Target, an SCP2 domain-containing protein from Anaerolineae: MAYTIEGLIAMAPKAFKVDKAKGVDTSIQVNVTGSQAGQWNVVIKDSQVTINKGAHPKPEITVTADTADILAVAEGKLDPTKALLMGKAKISGDMGEATKLMSLFM

Starting binder, a nanobody (VHH): QVQLQESGGGLVQPGGSLRLSCAASGRTFSTQSMGWFRQAPGKGREFVASINGFSGSTDYTDSVKGRFTISRDNAKNTMYLQMNNLKPEDTATYYCARKKLALPLYEEDLYAHWGQGTQVTVSS

The predicted pose of the binder on its target:
Amino acid sequence: MAYTIEGLIAMAPKAFKVDKAKGVDTSIQVNVTGSQAGQWNVVIKDSQVTINKGAHPKPEITVTADTADILAVAEGKLDPTKALLMGKAKISGDMGEATKLMSLFM
Amino acid sequence: QVQLQESGGGLVQPGGSLRLSCAASGRTFSTQSMGWFRQAPGKGREFVASINGFSGSTDYTDSVKGRFTISRDNAKNTMYLQMNNLKPEDTATYYCARKKLALPLYEEDLYAHWGQGTQVTVSS
């Protein structure tokens, strides 16, 4: 099976760690560049996650990353912590919250 | 490509312990996520335990939490499943496999390079 950004988005709600999301209330704009470019937003509230296509009107966090890097992380070929340290993702907003959000899906 | 071989199965009494090994050949798996599944007669193959390739984070199916421990020894290119306080319902063929996707999803079709399995029988 070839993995795509849209395929990963479809699986993400099932991967969401509800037990670790208590008290999390945030919105994340996800901008994907490269071959499968697109925009999605992730809203987390009341231990629930909603993922919508398109832009969030006022996201608390914005993450921008290239298709190839996202797929490499998802396929276990690239360490997500190392990817952040190498600058493969551009993050704006609260970095502590961004780290917390990574743990909810990893 | 990695090739996996399980060993360490056998017959034990309820309450006993076994340690399963999953030896990899061809390539190292020091950064690869791996997992254990089991299949009882007449049932599908079910998830038992997983270890993340980068973080070393582990996850377990509920029925084995507190009794089973997954680990790995990268120098020996081997993953282990320590099984304590074994119960008759743990009787199954145990398989190890490489995880294709790093997400915390444990469906069988997200795994590859399955070993041939090792039998664990828990019986008085």
């Amino acid at each position: 099976m070839a993995y795509t950004i849209e395929g990963l988005i479809a699986m993400a709600p099932k991967a969401f760690k509800v037990d670790k999301a208590k008290g999390v209330d945030t919105s994340i704009q996800v901008n994907v560049t490269g071959s499968q470019a697109g925009q999605w937003n992730v809203v987390i509230k009341d231990s629930q996650v909603t993922i919508n296509k398109g832009a969030h009107p006022k996201p608390e966090i914005t993450v921008t990353a290239d298709t190839a890097d996202i797929l490499a992380v998802a396929e276990g070929k690239l360490d997500p912590t190392k990817a952040l340290l190498m600058g493969k993702a551009k993050i704006s907003g609260d970095m502590g919250e961004a780290t917390k959000l990574m743990s909810l899906f990893m | 490509q990695v090739q996996l071989q399980e060993s360490g199965g056998g017959l034990v009494q309820p309450g006993g312990s076994l340690r399963l090994s999953c030896a990899a050949s061809g390539r190292t798996f020091s950064t690869q996520s791996m997992g254990w599944f089991r299949q009882a007669p007449g049932k599908g193959r079910e998830f038992v335990a997983s270890i993340n390739g980068f973080s070393g984070s582990t996850d377990y199916t509920d029925s084995v939490k507190g009794r089973f421990t997954i680990s790995r020894d990268n120098a020996k290119n081997t993953m282990y499943l320590q099984m304590n306080n074994l119960k008759p319902e743990d009787t199954a063929t145990y398989y190890c496999a490489r995880k294709k996707l790093a997400l915390p999803l444990y469906e069988e079709d997200l795994y590859a390079h399955w070993g041939q399995g090792t039998q664990v029988t828990v019986s008085s």

The site comprises target helices and their adjoining loops. In the binder's CDR3, Leu101 rests against target Tyr3, Leu8, Met11, Ala74 and Glu75, and Ala102 shares a main-chain hydrogen bond with target Ala74. Binder Pro104 meets target Ala15, Lys17, Phe105 and Met106, binder Leu105 covers target Met11, Lys14 and Ala15, and binder Glu107 forms a salt bridge with that lysine. From CDR2, Phe54 lies along the target loop from Gly76 to Asp79.

Residues are numbered sequentially along each chain, not by an antibody scheme. Each mutant is built on and compared with the parent, the best design so far. All structures and binding effects are model predictions, and experiments might show otherwise.

## Mutant 1

Predicted binding after Leu105→Phe + Leu110→Gly is far worse than that of the parent. Binder Leu105 sits on target Met11, Lys14 and Ala15, whereas Leu110 only grazes target Tyr3. The mutant cannot be placed reliably. The ring may fit poorly, or glycine may loosen CDR3.

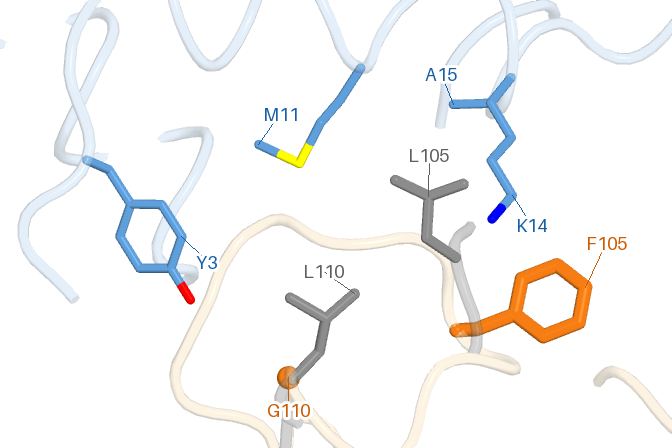
Leu105→Phe + Leu110→Gly overlaid on the parent's pose, with old side chains gray, new ones orange, and target Tyr3, Met11, Lys14 and Ala15 blue. In every panel, a dashed line is a polar contact in that particular model; the discussion ignores those that don't recur across predictions.

## Mutant 2

With Lys100→Ile + Pro104→Leu, modelled binding suffers severely. Binder Lys100 is marginal to the interface, but Pro104 fits against target Ala15, Lys17, Phe105 and Met106. No dependable complex emerges, leaving open whether the lost charge, the lost proline constraint or the new side-chain shapes are responsible.

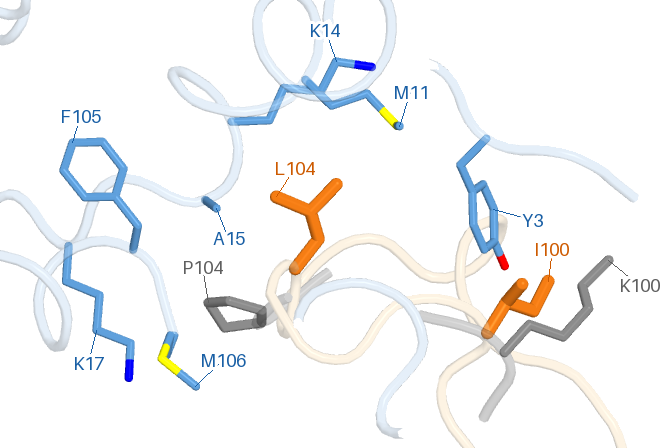
Lys100→Ile + Pro104→Leu beside target Tyr3, Ala15, Lys17, Phe105 and Met106.

## Mutant 3

Introducing Arg98→Glu + Pro104→His is predicted to raise binding, and both mutations are carried forward. Binder His104 retains contact with target Ala15, Lys17 and Met106 and now forms a main-chain hydrogen bond with target Phe105. Unlike proline, histidine has a backbone NH to donate, which may explain the gain. Binder residue 98 makes no persistent target contact in either form, although its charge reversal could contribute indirectly.

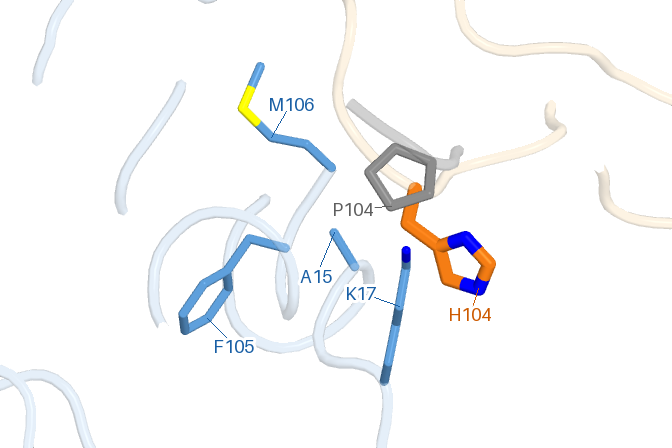
Pro104→His with target Ala15, Lys17, Phe105 and Met106.

## Mutant 4

For Leu101→Phe, computed binding deteriorates sharply versus the parent. The binder's leucine occupies a largely nonpolar patch formed by target Tyr3, Leu8, Met11, Ala74 and Glu75. With phenylalanine the binding mode becomes uncertain, suggesting that this patch cannot accommodate a larger, rigid ring.

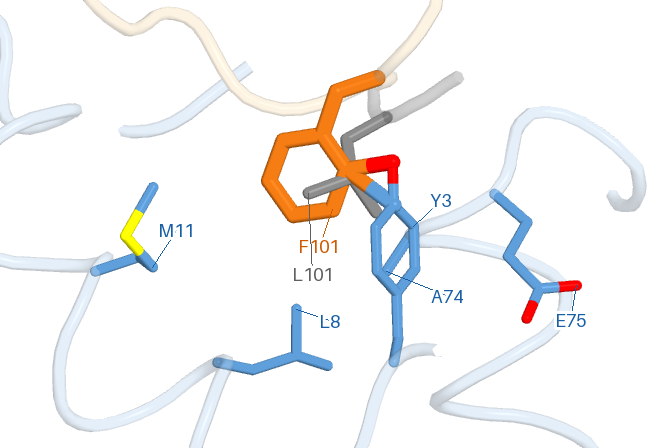
Leu101→Phe among target Tyr3, Leu8, Met11, Ala74 and Glu75.

## Mutant 5

Binding after Lys100→Val + Ala102→Leu is expected to be much weaker than the parent's. Binder Lys100 only brushes the target, while Ala102 bonds backbone to backbone with target Ala74. Leucine might obstruct so close an approach, but the mutant has no trustworthy structure and the valine may share responsibility.

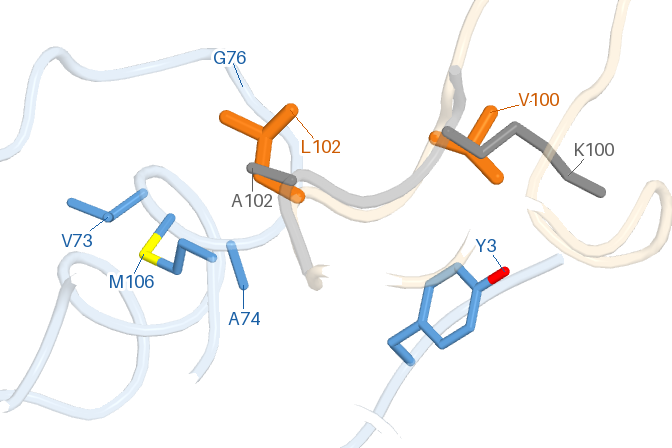
Lys100→Val + Ala102→Leu near target Tyr3, Val73, Ala74, Gly76 and Met106.

## Mutant 6

With Phe54→Val + Leu101→Phe, predicted binding suffers heavily. In the parent, binder Phe54 lies on target Gly76, Leu78, Asp79 and Pro80, and binder Leu101 fills the nonpolar patch. The mutant has no well-defined placement. Because Leu101→Phe alone causes a large loss, little can be inferred about the valine.

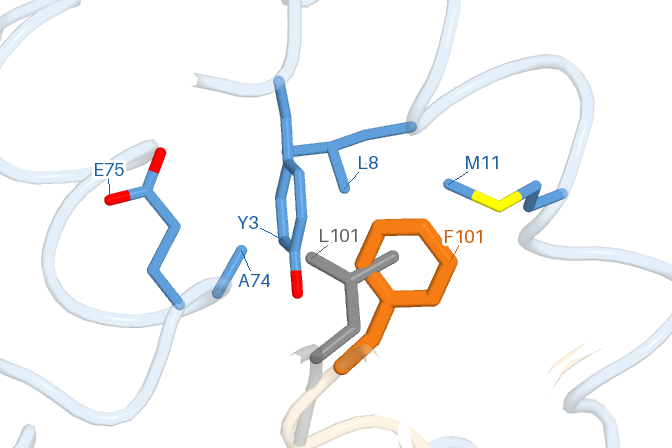
Leu101→Phe in the double mutant, with target Tyr3, Leu8, Met11, Ala74 and Glu75.

## Mutant 7

Introducing Ala102→Ser + Leu105→Arg greatly lowers modelled binding. Serine adds a hydroxyl beside the backbone bond to target Ala74, and arginine puts a positive charge where leucine meets target Met11 and Lys14. Repulsion from that lysine or the cost of burying polar groups is plausible, but no reliable complex is available to distinguish them.

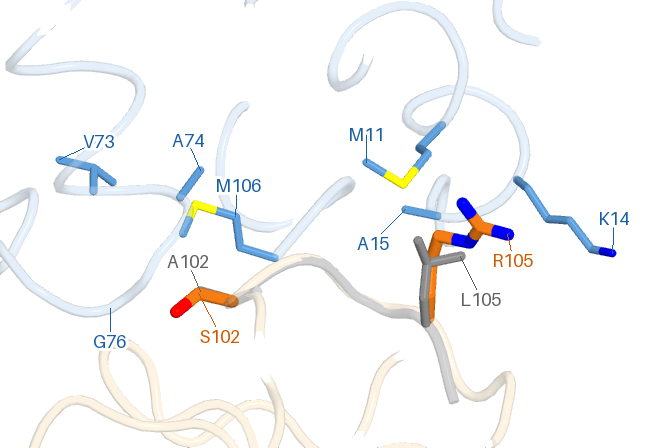
Ala102→Ser + Leu105→Arg beside target Met11, Lys14, Ala15, Val73 and Ala74.

## Mutant 8

For Phe54→Ile, predicted binding falls far below that of the parent. The binder's ring spans target Gly76, Leu78, Asp79 and Pro80, and without it the nanobody's position is unresolved. Isoleucine is also hydrophobic, so this target loop probably needs a broad, flat partner.

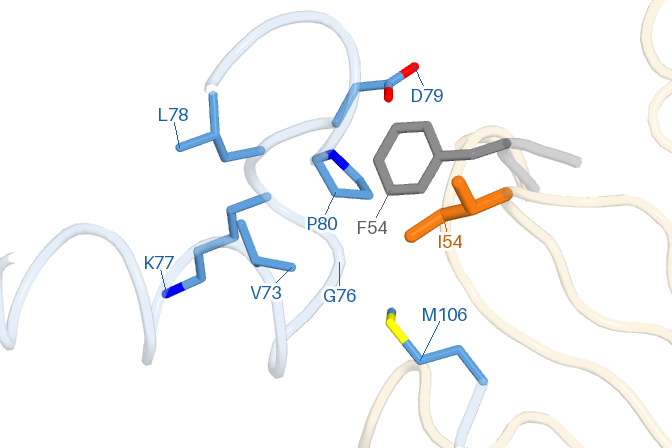
Phe54→Ile with target Val73, Gly76 through Pro80, and Met106.

## Mutant 9

Computed binding after Gln32→Tyr + Leu105→Met is far poorer than the parent's. Gln32, in CDR1, lightly touches target Glu75 and Gly76, while binder Leu105 lies against the helix bearing target Lys14. The mutant's contacts cannot be assigned with confidence. Either tyrosine's bulk or methionine's flexibility could be costly.

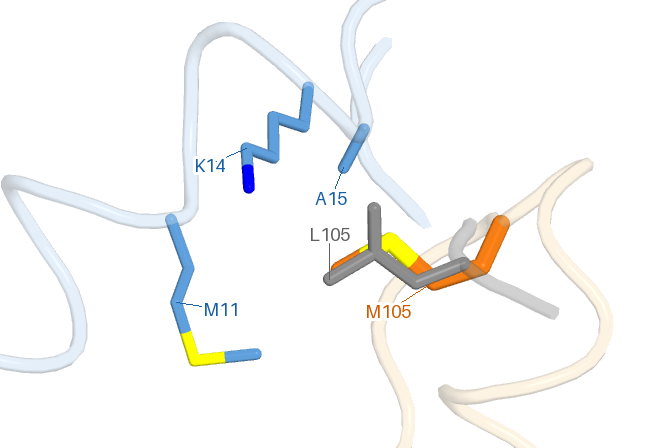
Leu105→Met against target Met11, Lys14 and Ala15.

## Mutant 10

With Leu105→Pro, binding is predicted to suffer badly, and no convincing bound arrangement remains. Proline lacks leucine's reach toward target Met11, Lys14 and Ala15. It also restricts the backbone, so it may both remove packing and distort this stretch of CDR3.

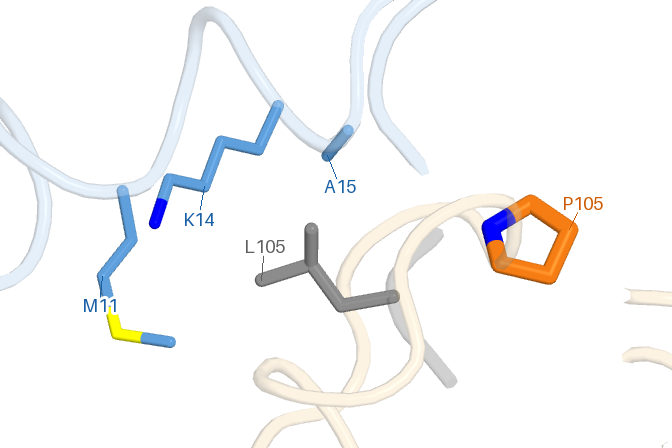
Leu105→Pro against target Met11, Lys14 and Ala15.

## Mutant 11

Introducing Phe54→Gly + His104→Pro is expected to lower binding drastically. Glycine removes the ring that covers the target loop around Leu78, and proline reverts the binder position whose backbone bonds to target Phe105. Both changes could matter, but the mutant's geometry is too uncertain to apportion the loss.

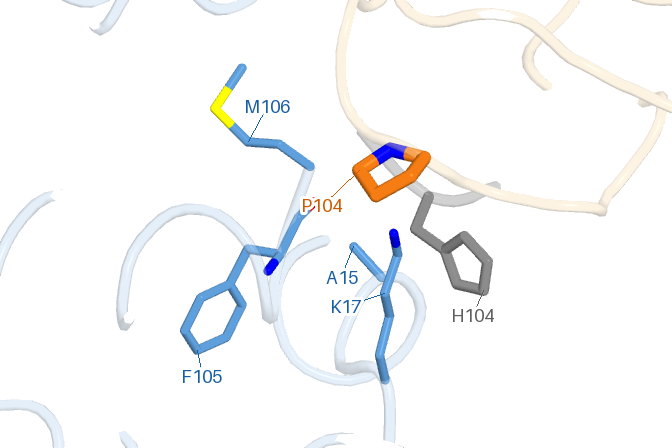
His104→Pro with target Ala15, Lys17, Phe105 and Met106.

## Mutant 12

For Phe54→Leu, modelled binding deteriorates steeply. The parent's packing against target Gly76, Leu78, Asp79 and Pro80 gives way to an ill-defined complex. Leucine and isoleucine branch differently yet fare alike, which strengthens the inference that the aromatic ring matters.

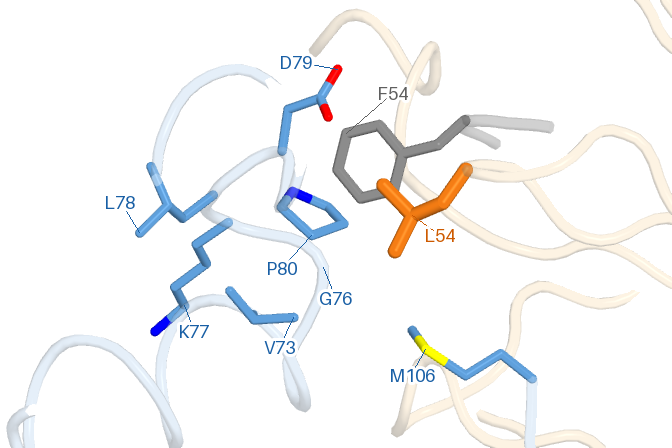
Phe54→Leu with target Val73, Gly76 through Pro80, and Met106.

## Mutant 13

Predicted binding after Gln32→His + Leu101→Val is on par with that of the parent, which is retained. Binder His32 skims target Glu75 and Gly76 as glutamine does. The shorter Val101 keeps target Tyr3 and Ala74 but no longer packs against Leu8, Met11 or Glu75. The contacts do not explain why this smaller footprint carries no net cost.

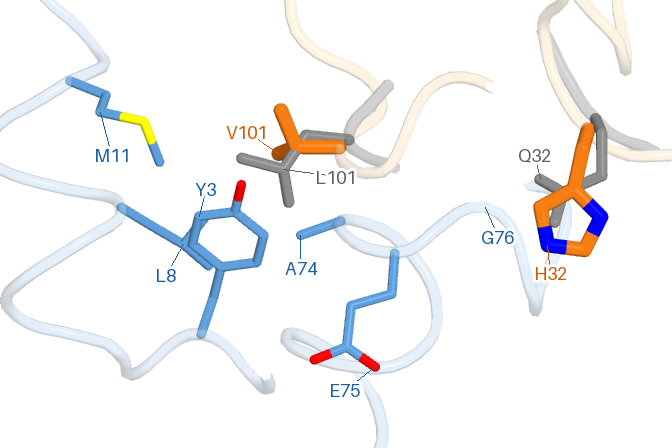
Gln32→His + Leu101→Val near target Tyr3, Leu8, Met11, Ala74, Glu75 and Gly76.

## Mutant 14

With Phe54→Tyr + Glu98→Arg, computed binding improves, and this mutant becomes the parent. Binder Tyr54 preserves the ring's contacts, extends them to target Val73 and Met106, and hydrogen-bonds to the backbone of target Val73 and Leu78. Elsewhere, binder Gln32 gains bonds to the backbone of target Glu75 and Gly76, and binder Leu103 settles against target Phe105.

Tyrosine plausibly suits this loop by pairing a flat face with a hydroxyl for exposed peptide groups. The restored binder Arg98 has no lasting target contact, but its effect is not separated from that of the tyrosine.

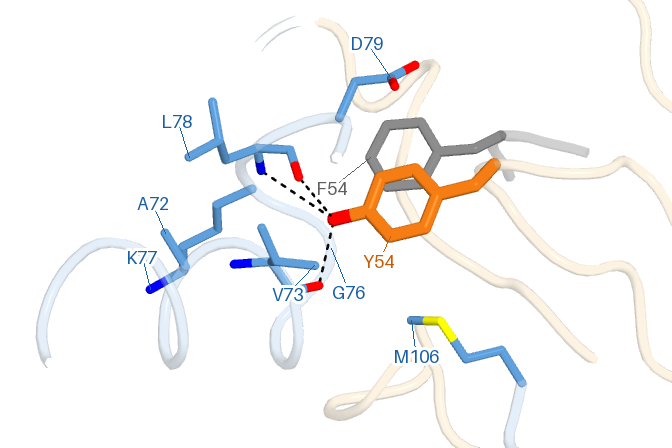
Phe54→Tyr with target Ala72, Val73, Gly76 through Asp79, and Met106.

## Mutant 15

Introducing Leu101→Val + Leu105→Phe lowers predicted binding by a wide margin. Binder Val101 trades leucine's extensive packing for glancing contact with target Met11 and Ala74, while binder Phe105 still reaches target Met11, Lys14 and Ala15. Since valine is tolerated in mutant 13, the ring or the combination may be responsible, although the parents also differ.

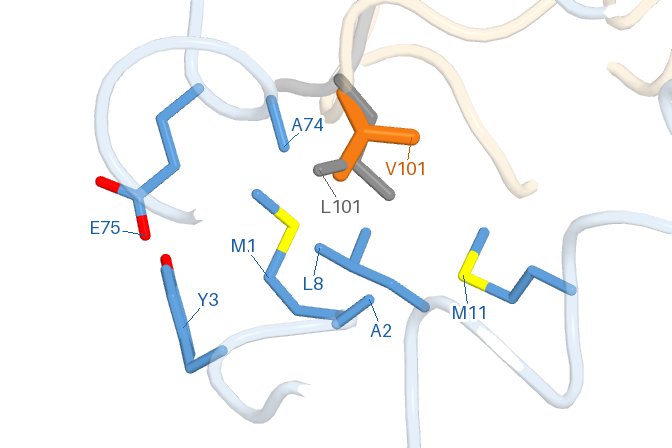
Leu101→Val among target Tyr3, Leu8, Met11, Ala74 and Glu75.

## Mutant 16

For Leu105→Ile, modelled binding improves over the parent, and the mutation is kept. Binder Ile105 stays on target Lys14 and Ala15 but leaves Met11, and binder Leu103 loses its packing against target Phe105. These losses do not account for the gain. Isoleucine's β-branch may instead favor the bound shape of CDR3.

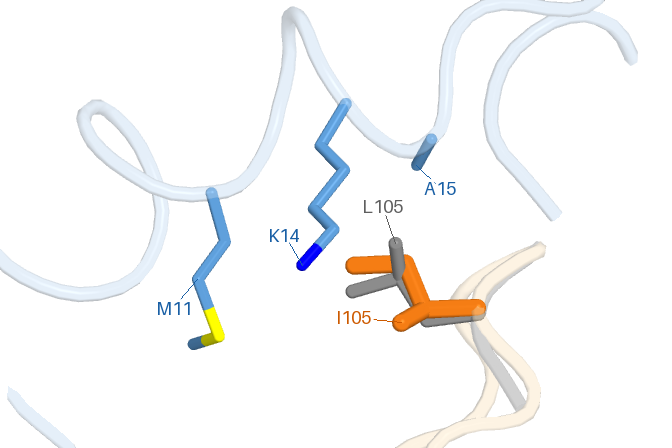
Leu105→Ile against target Met11, Lys14 and Ala15.

## Final design and target preferences

The best design overall is mutant 16: QVQLQESGGGLVQPGGSLRLSCAASGRTFSTQSMGWFRQAPGKGREFVASINGYSGSTDYTDSVKGRFTISRDNAKNTMYLQMNNLKPEDTATYYCARKKLALHIYEEDLYAHWGQGTQVTVSS

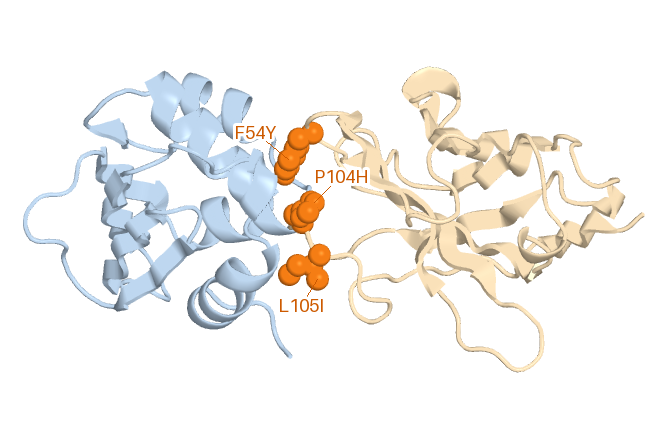
The final complex, with the target pale blue, the binder pale orange, and the side chains from Phe54→Tyr + Pro104→His + Leu105→Ile as orange spheres.

This design carries Phe54→Tyr + Pro104→His + Leu105→Ile, with binder position 98 back at arginine. It is predicted to bind far better than the starting nanobody, through a confidently modelled interface.

Along the target segment from Val73 to Pro80, the predictions favor aromatic packing combined with hydrogen bonds to the backbone. Binder Tyr54 supplies both, bonding to target Val73, Gly76, Lys77 and Leu78. Polar CDR1 residues assist, with Thr31 bonding to target Gly76 and Gln32 to target Glu75 and Gly76.

In CDR3, they favor medium-sized aliphatic side chains: Leu101 on the patch around target Leu8 and Met11, and Ile105 on target Lys14 and Ala15. Binder Leu103 also meets target Met11, and binder Glu107 keeps its salt bridge to target Lys14. Binder Ala102 and His104 make main-chain bonds with target Ala74 and Phe105, respectively. This suggests a small residue at 102 and a backbone NH at 104, although neither position is mutated alone.

The clearest binder changes to avoid, according to the predictions, are leucine or isoleucine at 54, phenylalanine at 101 and proline at 105. Phenylalanine, methionine or arginine at 105 and replacements at 100 or 102 are also suspect, but that evidence comes only from double mutants.